NusG is a bacterial transcription antitermination factor. The target here comes from Sphingomonas and may represent a single domain of the protein.

Target sequence: MGRAVEADDWCILTTASVRTLALAASLRESGMRAWTPVRTERRKGRGKSRNEVVSFDVAITPTFVFVGAEHKAELIQAGYLPVSPYPAFRIMRHRGAIPVIADASLAPLRAAEDRFRRSLLKSTRQRVEAGTTWRMTKGAFAGMTGIVERGGDKDARVSFGSGFVVTIASYLFGTDVVQAGTEPDLGLAA

Starting minibinder, 66 residues: EKTEIIKKGEATGTLTYLEDDKAEIIINYKDKDGNEQEETFILYGSEPDDDEIEKFILNLLNVFTQ

Co-folded model of the target and the binder:
């Protein structure tokens, strides 16, 4: 007699590597709690685009999609349909039972997803120029606008006036610090 | 109880089957700065098939060693 299933527990689905992102997207589109960690890769284009750098998403855990344990019965029933509304998948099983993973156990994967995102930002941001104006989006200084006094490859000094200066890592410019008059994308996702 | 170890380079994934249908996966690795790190994943309900759990652990090792 094991632990009772918690409301935020997850089942693990398996699928072909190439279907991982499509499966997660299809489940989410249907209203399910579904997630697979994703990162962005950049590479040279193909054919006529060989001189361009293109970006595309790849699964961090290929073949695995996490789906809320509350959807277990619906997903089992989908497997019996003549035509499934989802890309092909299996629910991870052991000896007839479907194991669940606690939501807290997925935190390292969420952290890995964020780490890849920040690493990409670092690789694409070389320098913040002195004299440019930026606004903080997070922390105790959210909403304050400052002028870059000294830029650099690793960090920049930003003055908010009256001798108030903060050193900010350059890779945070564009997400946690935005150029004045520019709104971040949905802001909260960054 | 029973423990299995899966290695990728210096990183390891340790699978331990515990009481109450609990399986514990511990991923030990060095981060980019060379610091030792440890991440824990807990599964409940039953033991996954060895092939599926081993693939899962290898995926986790790949995630944390990149």
């Amino acid at each position: 007699m094991g632990r009772a299933v918690e409301a935020d527990d997850w089942c693990i689905l398996t699928t072909a590597s190439v279907r991982t992102l499509a499966l997660a997207a299809s489940l989410r589109e249907s209203g399910m709690r579904a997630w697979t960690p994703v990162r962005t890769e950049r590479r040279k284009g193909r054919g006529k685009s060989r001189n361009e750098v293109v970006s595309f998403d790849v699964a961090i855990t290929p073949t695995f999609v996490f789906v809320g344990a509350e959807h277990k019965a619906e997903l089992i029933q989908a497997g019996y349909l003549p035509v499934s509304p989802y890309p092909a998948f299996r629910i991870m099983r052991h000896r007839g039972a479907i194991p669940v993973i606690a939501d807290a156990s997925l935190a390292p994967l969420r952290a890995a997803e964020d780490r890849f995102r920040r690493s990409l930002l670092k690789s694409t941001r070389q320098r913040v120029e002195a004299g440019t104006t930026w606004r903080m989006t997070k922390g105790a200084f959210a909403g304050m606008t400052g002028i870059v006094e000294r830029g650099g490859d690793k960090d920049a000094r930003v003055s908010f006036g009256s001798g108030f200066v903060v050193t900010i890592a350059s890779y945070l410019f564009g997400t946690d610090v935005v150029q004045a008059g520019t709104e971040p994308d949905l802001g909260l996702a960054a | 109880e029973k423990t299995e170890i899966i290695k990728k380079g210096e990183a390891t994934g340790t699978l331990t089957y515990l009481e109450d249908d609990k399986a514990e996966i511990i991923i030990n690795y060095k981060d980019k700065d060379g610091n030792e790190q440890e991440e824990t994943f807990i599964l409940y309900g039953s033991e996954p098939d060895d092939d599926e759990i081993e693939k899962f652990i290898l995926n986790l090792l790949n995630v944390f060693t990149q």

The target site combines nonpolar strand residues (I12, F64, F66), a helix bearing P108 and L109, and loops around T61 and from M92 to A102. The binder meets it with its fourth strand, the following loop and its helix. All structures and binding outcomes are computed predictions rather than measurements, with designs judged by a model's interface score. Each candidate is made from, and compared with, the best design so far, called the reference.

## Candidate 1: loop and helix

The binder replacements E47→M and F56→I give a design that is inferior by the score. In the reference, loop residue E47 rests against target H94, while helix residue F56 nestles among target I12, F64 and F66. The candidate has no reliable predicted placement. Isoleucine may fill that aromatic patch less well, but neither replacement is isolated.

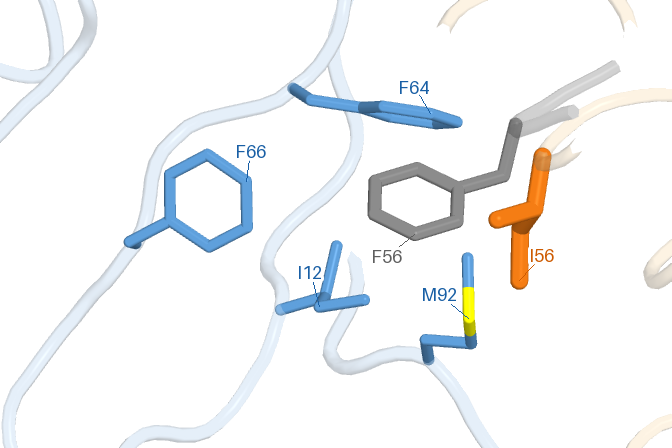
Binder F56→I near target I12, F64, F66 and M92, with the old side chain gray, the new one orange and target residues blue. Dashes in these pictures mark polar contacts in a single prediction; only those that persist from model to model count as bonds in the text.

## Candidate 2: position 28

N28→T, in the binder's third strand, leaves the score essentially level. Neither side chain keeps contact with the target, which probably explains the indifference. The replacement is not retained.

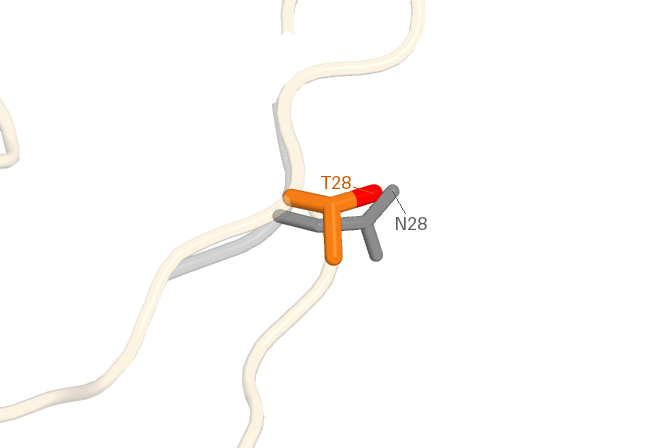
Binder N28→T, with no target residue near enough to draw.

## Candidate 3: strand, loop and terminus

With Y44→E, P48→H and Q66→D, the binder is inferior by the score. Originally Y44 lies against target R3 and pairs its backbone with target V100, the P48 backbone hydrogen-bonds to target H94, and Q66 touches target F116. The new pose is uncertain. Losing an aromatic surface or proline's rigidity could each contribute.

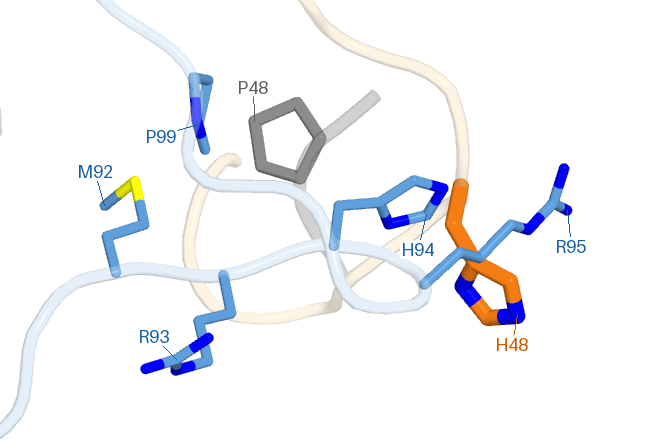
Binder P48→H, laid onto the earlier design's pose, beside target M92, R93, H94, R95 and P99.

## Candidate 4: position 19

E19→P, in the binder's second strand, scores on a par with the reference. Proline often disturbs strands, but it seems tolerated here, where neither residue steadily engages the target. The starting design remains the reference.

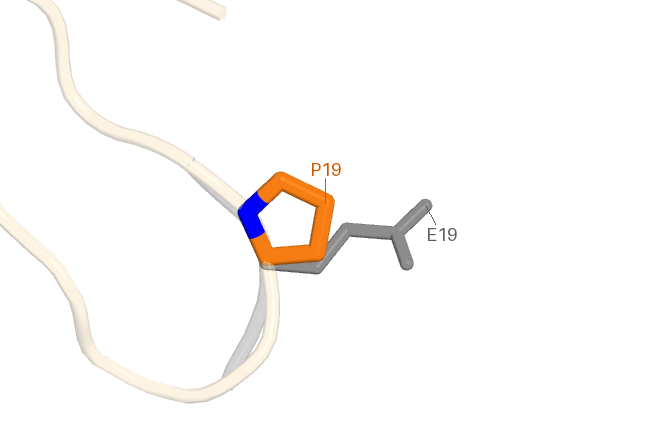
Binder E19→P, with no target residue within drawing range.

## Candidate 5: position 41

The lone replacement F41→M, in the binder's fourth strand, proves inferior by the score. The phenylalanine ring sits among target I101, S105, P108 and L109, and with methionine the model cannot place the binder confidently. Both residues are nonpolar, so this patch appears to prefer a broad, rigid ring to a flexible chain.

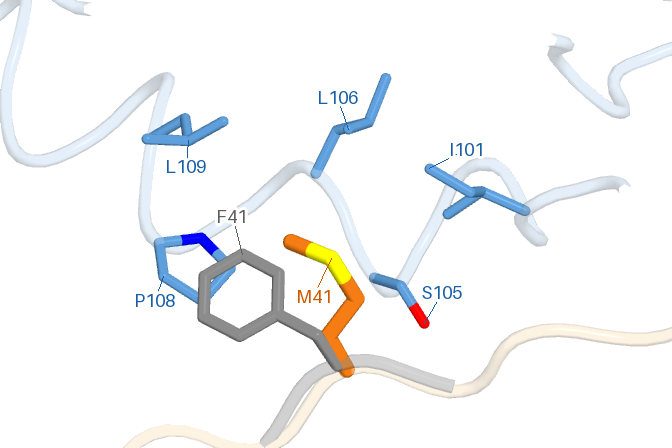
Binder F41→M among target I101, S105, L106, P108 and L109.

## Candidate 6: positions 45, 46 and 64

Combining G45→D, S46→D and F64→I makes the binder inferior by the score. In the reference loop, G45 has no lasting target contact and S46 hydrogen-bonds to the backbone of target H94. On the helix, binder F64 leans on target P108. No dependable pose emerges, so added negative charge, reduced loop flexibility and the missing ring all remain possible causes.

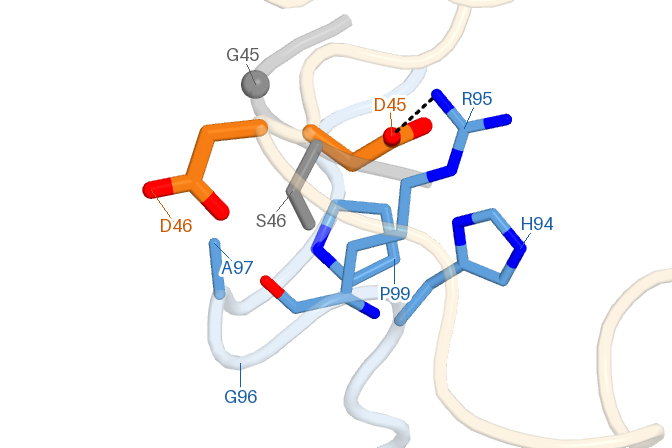
Binder G45→D and S46→D beside target H94, R95, G96, A97 and P99.

## Candidate 7: position 64

By the score, F64→Y in the binder's helix is inferior. Phenylalanine contacts target P108, whereas the tyrosine variant lacks a trustworthy placement. The only addition is a hydroxyl, which may be costly to bury against a nonpolar proline ring.

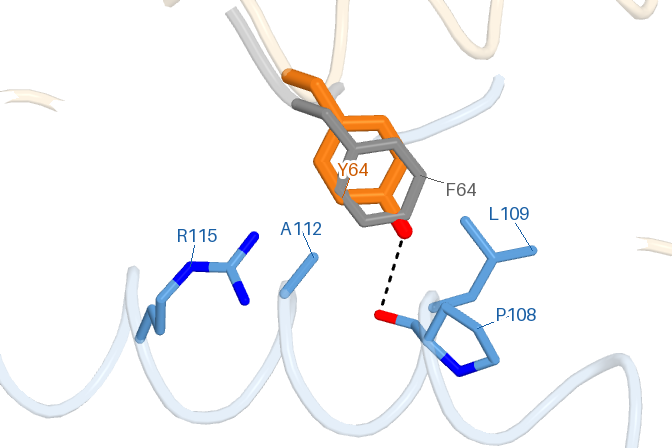
Binder F64→Y near target P108, L109, A112 and R115.

## Candidate 8: positions 46, 50 and 55

Together, S46→V and D50→N in the binder's loop and K55→R in its helix are far superior by the score. V46 trades serine's hydrogen bond with target H94 for nonpolar contact with target P99. N50 reaches H94, where aspartate had no steady partner. Whereas K55 only grazed target F64, R55 lies against it and hydrogen-bonds to target T63, a double role suited to its flat guanidinium group.

Elsewhere, binder Y44 gains packing with target V100 and binder I53 with target M92, while binder E47 and D49 lose their backbone hydrogen bonds to H94. The credit cannot be divided, and all three replacements enter the new reference.

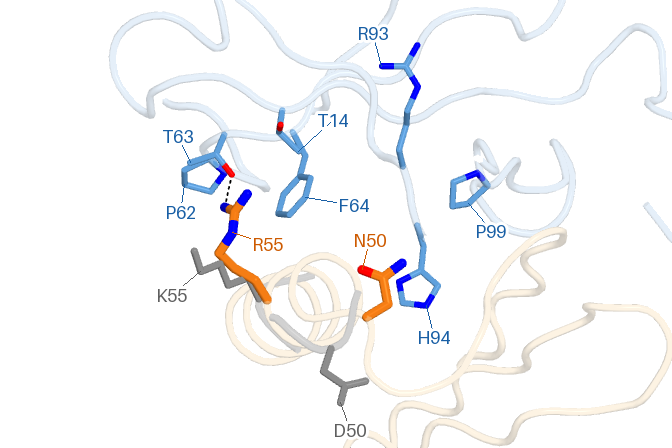
Binder K55→R and D50→N with target T14, P62, T63, F64, R93, H94 and P99.

## Candidate 9: position 52

E52→H, in the binder's helix, is far inferior by the score. Histidine touches target M92 just as glutamate does. Binder I53 loses contact with M92, while binder D20 meets target M1 and binder E47 regains its backbone bond to target H94. These shifts do not readily explain so large a decline, and E52 stays.

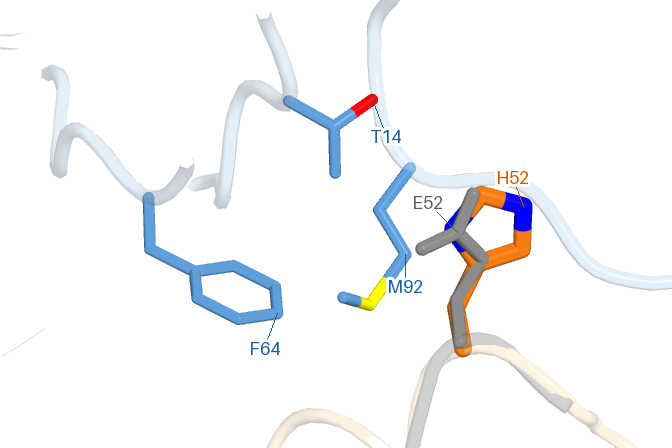
Binder E52→H beside target T14, F64 and M92.

## Candidate 10: position 59

The helix replacement N59→V yields a far superior binder by the score. Both side chains sit against target T61 and F64, but valine presumably suits the aromatic neighbor better, since it has no polar amide to strip of water. In the loop, binder D49 recovers its backbone bond to target H94 and forms a salt bridge with target R95, while binder E47 eases away from H94. V59 is carried forward.

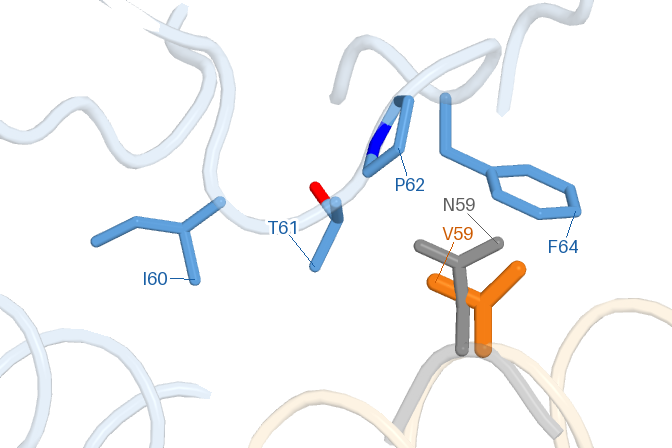
Binder N59→V near target I60, T61, P62 and F64.

## Candidate 11: along the helix

A binder carrying R55→M, F56→L and F64→D is far inferior by the score. In the reference, R55 bonds to target T63, F56 contacts target F64, F66 and I101, and binder F64 covers target P108. The candidate's position on the target is unresolved. Plausibly it suffers from losing arginine's hydrogen-bond donors, shrinking an aromatic side chain or putting charge on a nonpolar patch.

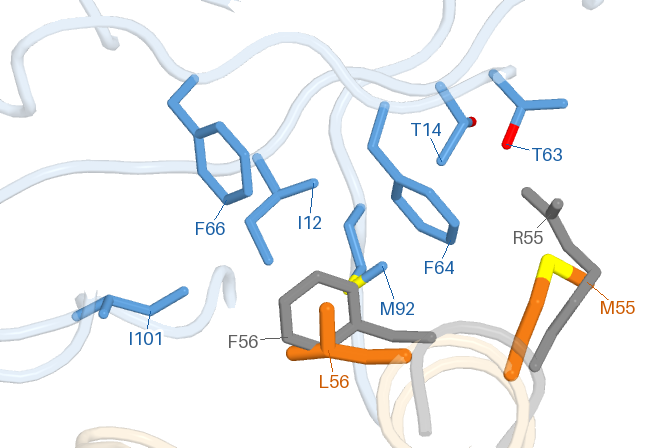
Binder F56→L and R55→M among target I12, T14, T63, F64, F66, M92 and I101.

## Candidate 12: positions 47 and 56

Pairing E47→W with F56→I leaves the binder far inferior by the score. W47 settles against target H94 and A97, which glutamate only brushed, and its backbone bonds to H94. I56 keeps target F64 and meets M92, but gives up F66 and I101. Also lost are the backbone bonds from binder I42 to target A102 and binder D49 to target H94, along with binder I53's contact with M92. Both candidates containing I56 fare poorly, suggesting that the ring matters, though neither tests it alone.

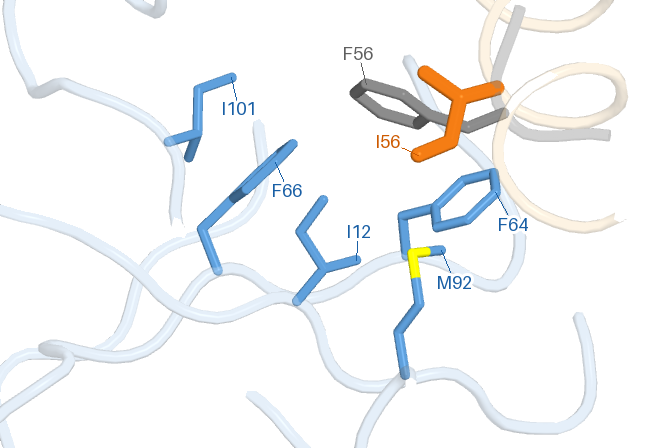
Binder F56→I with target I12, F64, F66, M92 and I101.

## Candidate 13: strand and helix

The binder replacements Y44→D, I53→H and V63→F are jointly far inferior by the score. The reference sets Y44 against target R3 and V100, I53 against target M92, and V63 against target I60 and L109. No convincing arrangement is predicted afterward. Aspartate and histidine make their positions more polar, and phenylalanine may crowd a space that fits valine.

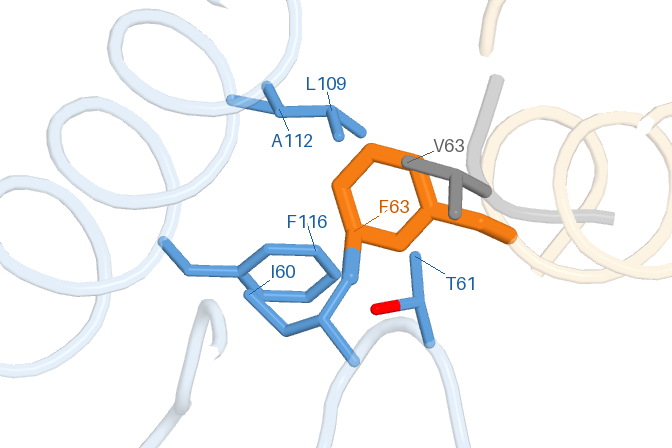
Binder V63→F near target I60, T61, L109, A112 and F116.

## Candidate 14: position 48

With P48→W alone, the binder is far inferior by the score. This loop position keeps its backbone hydrogen bond to target H94, and only the contact between binder I53 and target M92 disappears. The contacts explain little. Proline may help by holding the loop in a suitable shape.

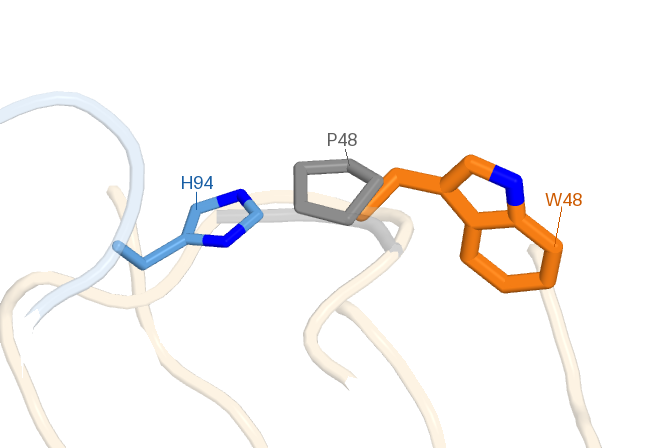
Binder P48→W beside target H94.

## Candidate 15: positions 21 and 42

D21→R in a binder loop, together with I42→M in the fourth strand, is superior by the score. Position 21 merely shifts a glancing contact from target G2 to A97, and M42 preserves isoleucine's backbone bonds to target A102 and S105. Binder E47 gains contact with target R95, while packing lapses between binder Y44 and target V100 and between binder I53 and target M92. The source of the gain is unclear, but the I53 contact appears dispensable. Both replacements are kept.

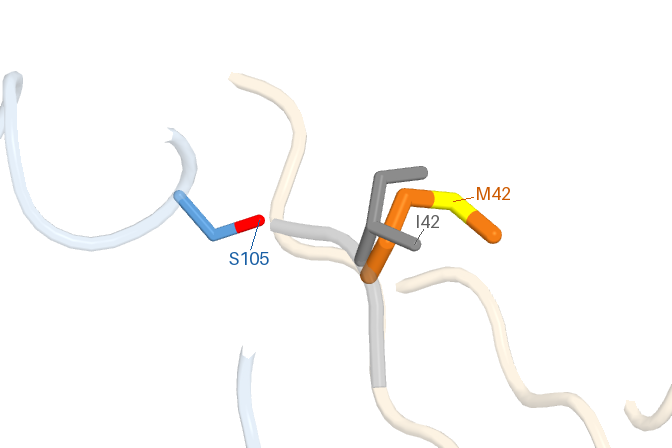
Binder I42→M beside target S105.

## The resulting design

Candidate 15 is the best overall, far superior to the start by the score and with a confidently predicted interface. It carries D21→R, I42→M, S46→V, D50→N, K55→R and N59→V.

Final sequence: EKTEIIKKGEATGTLTYLEDRKAEIIINYKDKDGNEQEETFMLYGVEPDNDEIERFILVLLNVFTQ

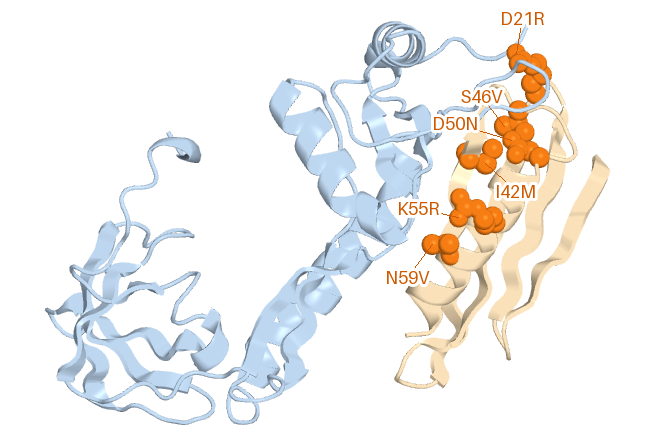
The whole final complex, with the target pale blue, the binder pale orange and side chains that differ from the start as orange spheres.

The predictions favor a largely nonpolar binding face with well-fitted side chains. Phenylalanine suits binder positions 41 and 64, around target P108, and probably position 56, against target F64 and F66. Valine is preferred to asparagine at binder position 59, and the aliphatic L60 and V63 extend that face to target L109.

Around this core, the favored binder pairs the backbone of positions 42 and 44 with target A102 and V100. It keeps P48 and E52, and offers the acidic D49 to target R95. Binder V46, N50 and R55 are favored as a group, meeting target P99, H94 and T63 respectively.

The predictions argue against methionine at binder position 41, tryptophan at 48, histidine at 52 and even an added hydroxyl at 64. Less certainly, because the evidence comes from combined replacements, they discourage acidic residues at 44 and smaller aliphatic ones at 56.